# Designing a nanobody against PRELID2

The target is human PRELI domain-containing protein 2 (PRELID2): MGVSVDVHQVYKYPFEQVVASFLRKYPNPMDKNVISVKIMEEKRDESTGVIYRKRIAICQNVVPEILRKSLSTLVILCWKKVSILKVPNIQLEEESWLNPRERNMAIRSHCLTWTQYASMKEESVFRESMENPNWTEFIQRGRISITGVGFLNCVLETFASTFLRQGAQKGIRIMEMLLKEQCGAPLAE

The starting nanobody, numbered sequentially along its chain: EVQLVESGGGLVQPGGSLRLSCAASGFTFSSSNMYWVRQAPGKGLEWVSEISYSGSSTKYPDSVKGRFTISRDNAKNTLYLQMNSLRPEDTAVYYCARETPEYSSALSEGSEPTFDLRGQGTLVTVSS

Predicted complex (target, then binder):
């Protein structure tokens, strides 16, 4: 039940540079949909060196504009029937575990908005590449499940999967731009 | 939808060989690190091989090193396991798996990813 979007990207930069760029990714002028990011909690485990961080991001809700521009009758009906989609902003919770000693970082995020009707979750890992220790693998799985709008659940899930994939591609492009700007040309093999 | 379909198992005598195949769909196979894992009767899952997304790096546990060879054909979205010099202790259901980004809830204690098992597996029985 629900839909998932999977991403695997290799950044040809060392782990430390990729993580530094990721942590500066937001707020970012190139992604104005992210209004603010606030660190809610940060802990360091002194025995392992793992840094835990919880952040809350507030984003513009672009769903109503996207649904309103649709010519599909089913999507227009969703727009008219689901008033909670019209909230001006959405909240996302992000938790991260950065392990500098093992050179990996795990990230878990989920949407705090619309929880009675939808589950929107994302899990990601940055780690040293198996093929080149100067490269970083990024592995991400996004899942969205919509309940509570009846027969339109599958239509909205299909539409959301396309949107999630486009968002992931945009995130990769932003990361590549930040890495090139901050760290120079990618490392060849 | 992600699908992994294993095939090629069967009954073989000790010292024999088998080649397992895994047909993959629903994700970008050529960008995923892939694994073979097995489950012997009454036991837990055991990792038996890994291969990087391009196929340039492979790893094996000591129990199968030198006898098993993992390979992939990214043009056909297919993962393989060549098993030679089979022993009765290799009897198990063999699964292919892709890497998923998942950690336990509190702290990461390593770089090991969680295996994403989707298929029914393929049974390999080694007996005389």
């Amino acid at each position: 039940m629900g839909v998932s979007v999977d991403v695997h990207q290799v950044y040809k930069y060392p782990f430390e540079q990729v993580v530094a760029s990721f942590l500066r990714k937001y707020p970012n002028p190139m992604d104005k949909n992210v209004i603010s990011v606030k660190i809610m909690e940060e802990k360091r485990d002194e025995s392992t060196g793992v840094i835990y961080r919880k952040r809350i991001a507030i984003c513009q809700n672009v769903v109503p504009e996207i649904l309103r521009k649709s010519l599909s009758t089913l999507v227009i009906l969703c727009w008219k029937k689901v008033s909670i989609l019209k909230v001006p902003n959405i909240q996302l919770e992000e938790e991260s575990w950065l392990n500098p000693r093992e050179r990996n970082m795990a990230i878990r995020s989920h949407c705090l908005t619309w929880t009675q009707y939808a589950s929107m979750k994302e899990e990601s890992v940055f780690r040293e590449s198996m093929e080149n220790p100067n490269w970083t693998e990024f592995i991400q799985r996004g899942r969205i499940s919509i309940t509570g709008v009846g027969f339109l659940n599958c239509v909205l899930e299909t539409f959301a999967s396309t949107f999630l994939r486009q968002g992931a591609q945009k995130g990769i492009r932003i990361m590549e731009m930040l890495l090139k700007e901050q760290c120079g040309a990618p490392l060849a093999e | 939808e992600v699908q992994l379909v294993e095939s090629g198992g069967g009954l073989v005598q000790p010292g024999g060989s088998l080649r397992l195949s895994c047909a993959a769909s629903g994700f970008t196979f050529s960008s995923s690190n892939m694994y073979w894992v097995r489950q012997a009767p009454g036991k837990g899952l055991e990792w038996v091989s890994e291969i990087s997304y391009s196929g340039s790096s492979t790893k094996y546990p000591d129990s199968v090193k030198g006898r098993f060879t993992i390979s992939r054909d990214n043009a056909k979205n297919t993962l393989y396991l060549q098993m030679n010099s089979l022993r009765p202790e290799d009897t198990a259901v063999y699964y292919c798996a892709r890497e998923t980004p998942e950690y336990s809830s509190a702290l990461s204690e390593g770089s090991e990813p969680t295996f994403d098992l989707r298929g029914q597996g393929t049974l390999v029985t080694v007996s005389s």

All structures and binding outcomes here are computed predictions rather than measurements.

## The CDR2 and CDR3 loops

What does lysine in place of Tyr53, in the binder's CDR2, do to the starting design?

Prediction: The design ranks just as poorly. The model finds no reliable placement on the target with either the aromatic ring or the positive charge, so the start remains the running best.

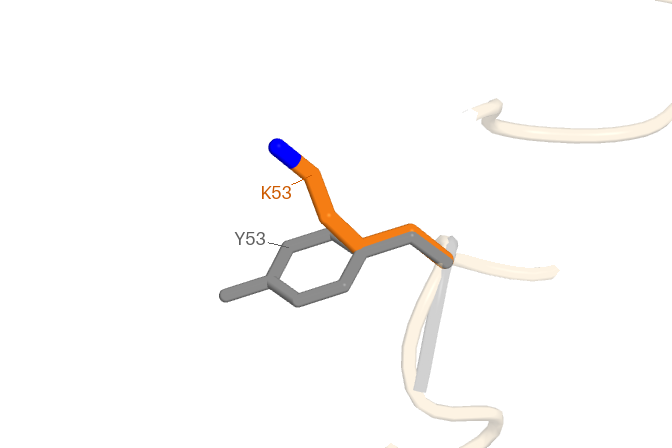
Lysine in place of Tyr53, with the old binder overlaid on the new pose, the old side chain gray and the new orange; target residues, blue elsewhere, are too distant to draw. Throughout, dashed lines are the polar contacts of just the one model drawn; only those that persist from model to model count as bonds in the text.

What about tryptophan in place of Ser104, in CDR3?

Prediction: Binding is no more likely, by the model. Despite the larger nonpolar surface, the nanobody's position stays uncertain, and the change is dropped.

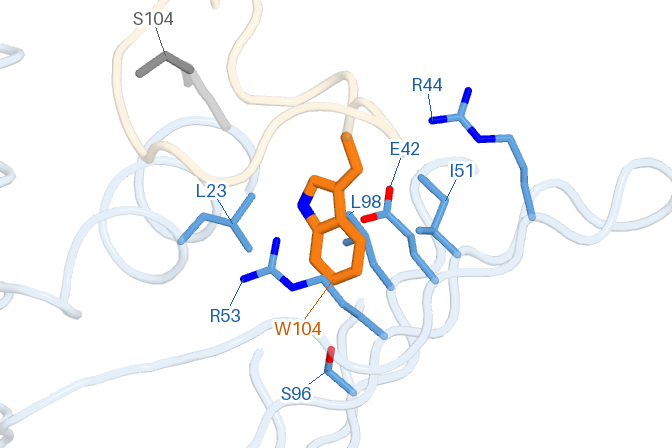
Tryptophan in place of Ser104, with the old binder overlaid on the new pose, near target Leu23, Ile51, Arg53 and Leu98.

How does CDR3 fare with tyrosine in place of Ser108 and glutamate in place of Leu117?

Prediction: This design ranks as low as the start. Adding a ring and a negative charge yields no dependable interface to interpret, and neither change is kept.

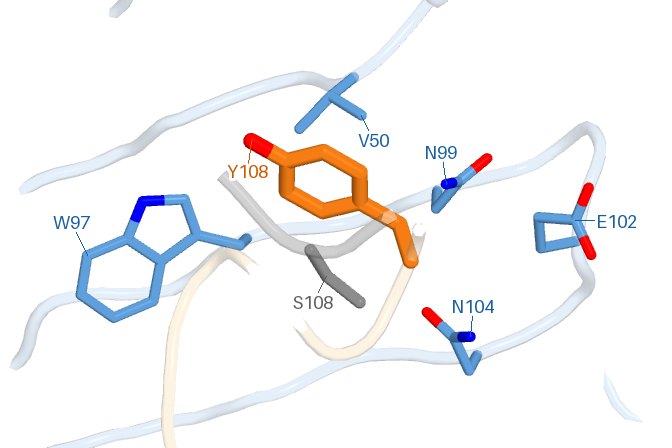
Tyrosine in place of Ser108, near target Val50, Trp97, Asn99 and Asn104.

What if tryptophan in place of Ser104 comes with phenylalanine in place of Ser105?

Prediction: The design ranks far higher and becomes the running best. The previously unplaced nanobody now settles against the target's strands. Binder Trp104 lies against target Asn104, Val125 and Arg127, while binder Phe105 meets target Trp97, Ala106, Ile107, Arg108 and Glu123.

The rings probably cover nonpolar surface, including the carbon stems of charged side chains, that serines are too small to bury. Since tryptophan alone does not help, phenylalanine appears decisive, though it may need its neighbor.

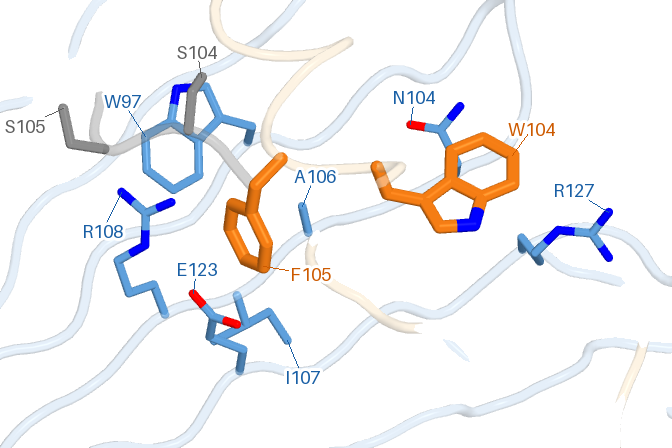
Tryptophan and phenylalanine in place of Ser104 and Ser105, with the old binder overlaid on the new pose, near target Trp97, Ala106, Arg108 and Arg127.

## CDR1 and CDR3 along the target's strands

What follows from tryptophan in place of Ser32, in CDR1, and tyrosine in place of Ser108?

Prediction: Predicted affinity increases, and both changes join the running best. Binder Ser32 has no lasting contact, whereas tryptophan reaches target Asp6, Val7 and His8. Binder Ser108 touches only target Trp97; tyrosine adds target Val50, Asn99 and Ala106, plus a hydrogen bond to Asn104.

Broader coverage plausibly explains the gain, but neither change can take sole credit.

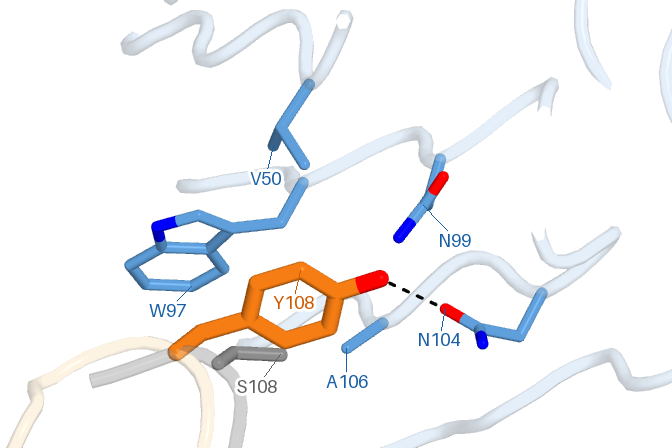
Tyrosine in place of Ser108, among target Val50, Trp97, Asn99, Asn104 and Ala106.

What is the effect of tryptophan in place of Tyr35, in CDR1, with lysine in place of Arg98, in CDR3?

Prediction: The predicted effect is about neutral, so the running best stands. Neither ring at binder position 35 steadily touches the target. Lysine packs less against target Asp6 than arginine does but preserves the salt bridge, which may be why the exchange is tolerated.

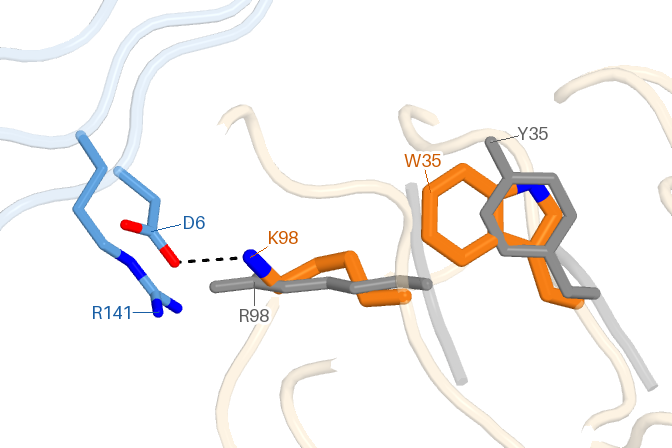
Tryptophan in place of Tyr35 and lysine in place of Arg98, with target Asp6 and Arg141.

How does CDR3 respond to leucine in place of Tyr108 and threonine in place of Glu112?

Prediction: The design ranks about the same and is not carried forward. Leucine retains contact with target Trp97 but loses tyrosine's other contacts, including the hydrogen bond. Binder position 112 has no regular partner either way. Tyrosine's extra reach therefore seems dispensable here.

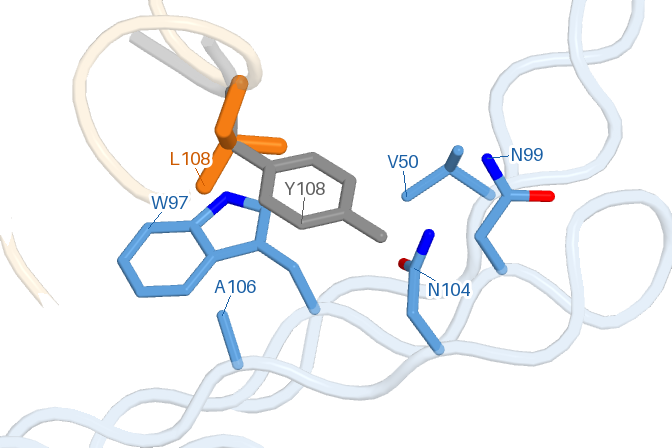
Leucine in place of Tyr108, with target Val50, Trp97, Asn99, Asn104 and Ala106.

## CDR2 beside the target's loop

What happens with histidine in place of the binder's Tyr53?

Prediction: The design is far less likely to bind, by the model, and tyrosine stays. Tyr53 rests against target His8, Val10, Glu131 and Glu137, spanning strand and loop residues. With histidine, the nanobody can no longer be placed reliably. The smaller, more polar ring probably fills this site poorly.

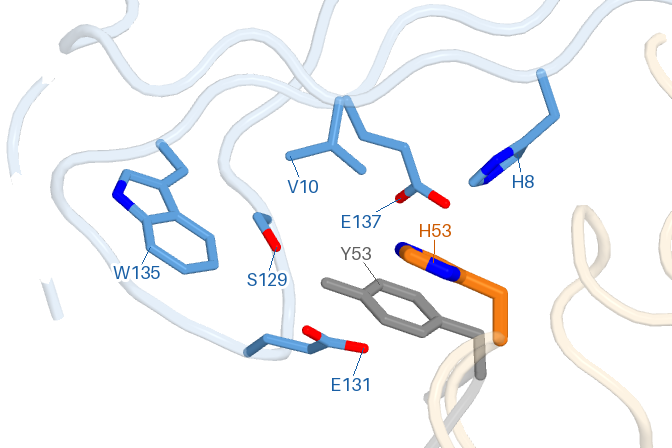
Histidine in place of Tyr53, with target His8, Val10, Glu131, Trp135 and Glu137.

## Around the target's charged residues

What comes of combining tryptophan in place of Tyr35, lysine in place of Arg98, tryptophan in place of Phe115 and glutamate in place of Leu117?

Prediction: The design ranks slightly higher, and all four changes enter the running best. In CDR3, Leu117 has no steady partner, but glutamate forms a salt bridge with target Arg141, although it also approaches the negative target Asp6. Binder Lys98 keeps the bridge to Asp6, and positions 35 and 115 still lack stable contacts.

Elsewhere, binder Tyr108 gains a hydrogen bond to the backbone of target Asn104. Target Arg141 loses both a bridge to binder Glu102 and a close approach to the positive binder Arg118. These trade-offs may explain why the gain is small, and no single change can be credited.

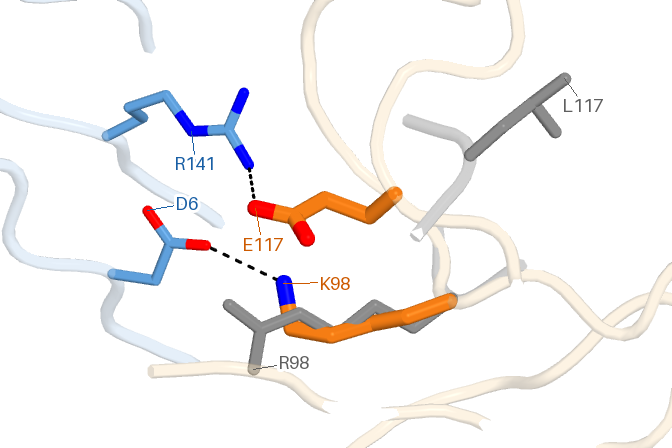
Lysine in place of Arg98 and glutamate in place of Leu117, with target Asp6 and Arg141.

How does leucine in place of Glu99, in CDR3, compare?

Prediction: Predicted affinity is about level, and glutamate stays. Both side chains touch target Ile139. Leucine gives up a salt bridge with target Arg127 but removes a negative charge beside target Glu137, so the effects may cancel.

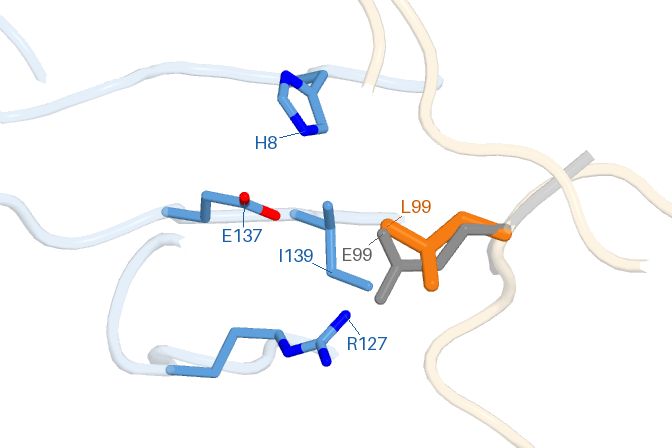
Leucine in place of Glu99, with target His8, Arg127, Glu137 and Ile139.

## Across the three binding loops

What does lysine in place of Ser111 do in CDR3?

Prediction: The change is predicted to be harmless but brings no gain, and is not kept. Neither side chain holds a contact with the target, so the added charge apparently has nothing to act on.

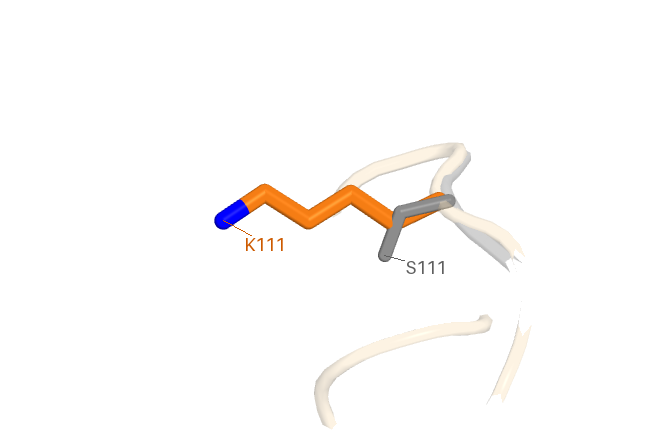
Lysine in place of Ser111, with no target residue near enough to draw.

What if lysine in place of Ser111 accompanies tyrosine in place of Trp35 and, in CDR2, arginine in place of Lys59?

Prediction: The ranking hardly moves, leaving the running best unchanged. Arginine lies against target Met130 as lysine does, while binder positions 35 and 111 remain without steady partners. A salt bridge from binder Asp116 to target Arg141 disappears at no evident cost.

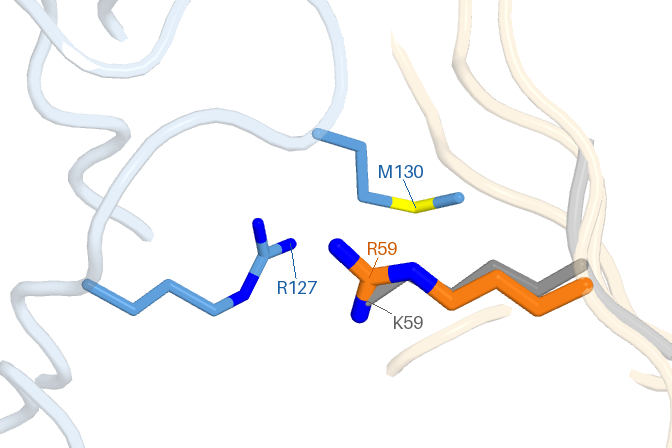
Arginine in place of Lys59, with target Arg127 and Met130.

And tyrosine in place of Trp35 with arginine in place of Ser111?

Prediction: Binding is about as likely, by the model, and neither change is adopted. Unlike serine, arginine brings a positive charge near target Arg108, while binder position 35 still makes no lasting contact. Other contacts come and go, without clearly explaining the even result.

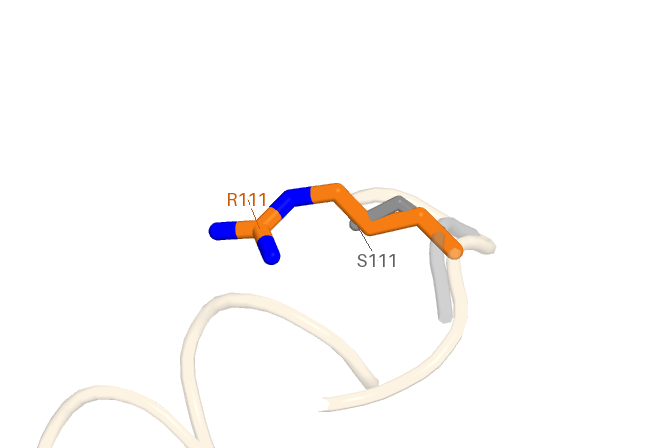
Arginine in place of Ser111, with no target residue within drawing range.

What happens in CDR1 with serine in place of Trp32?

Prediction: The predicted effect is roughly neutral, and the running best keeps tryptophan. Serine loses the ring's contacts with target Asp6, Val7, His8 and Ile139, and binder Lys98 loses its bridge to Asp6. Meanwhile, binder Ser31 settles against target His8 and binder Tyr53 hydrogen-bonds to target Glu131, perhaps compensating. A side chain can touch much of the target and still be replaceable.

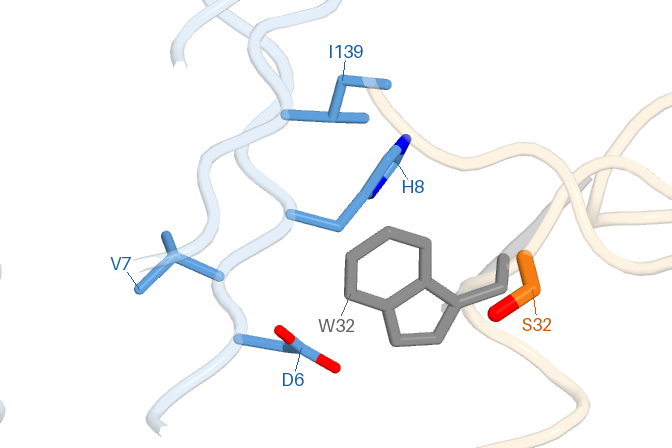
Serine in place of Trp32, with target Asp6, Val7, His8 and Ile139.

## The whole interface

The best design overall, ranking far above the start with a confidently modelled interface: EVQLVESGGGLVQPGGSLRLSCAASGFTFSSWNMWWVRQAPGKGLEWVSEISYSGSSTKYPDSVKGRFTISRDNAKNTLYLQMNSLRPEDTAVYYCAKETPEYWFALYEGSEPTWDERGQGTLVTVSS

Its changes from the start are Trp32, Trp35, Lys98, Trp104, Phe105, Tyr108, Trp115 and Glu117.

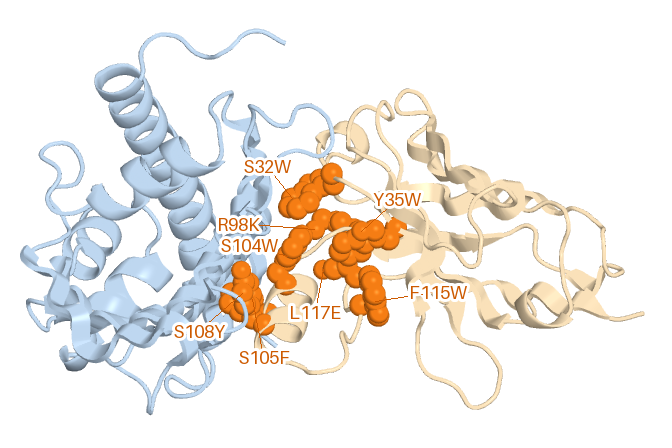
The final complex, with the target pale blue, the binder pale orange and the changed side chains as orange spheres.

The predictions chiefly favor aromatic side chains at two sites. In CDR3, binder Trp104 and Phe105 together cover the strands around target Trp97, Ala106 and Val125. In CDR2, binder Tyr53 sits against target His8 and Val10, while neighboring binder serines hydrogen-bond to the target loop at Met130 and Glu131.

Around these sites, the modelled interface pairs opposite charges: binder Lys98 with target Asp6, and acidic binder residues with target Arg108, Arg127 and Arg141. Several binder positions appear tolerant, with 98 accepting arginine or lysine, 99 glutamate or leucine, 108 tyrosine or leucine, and 32 tryptophan or serine.

The predictions argue against histidine at binder position 53 or serines at both 104 and 105, and show no clear benefit from a larger ring at 35 or a positive charge at 111.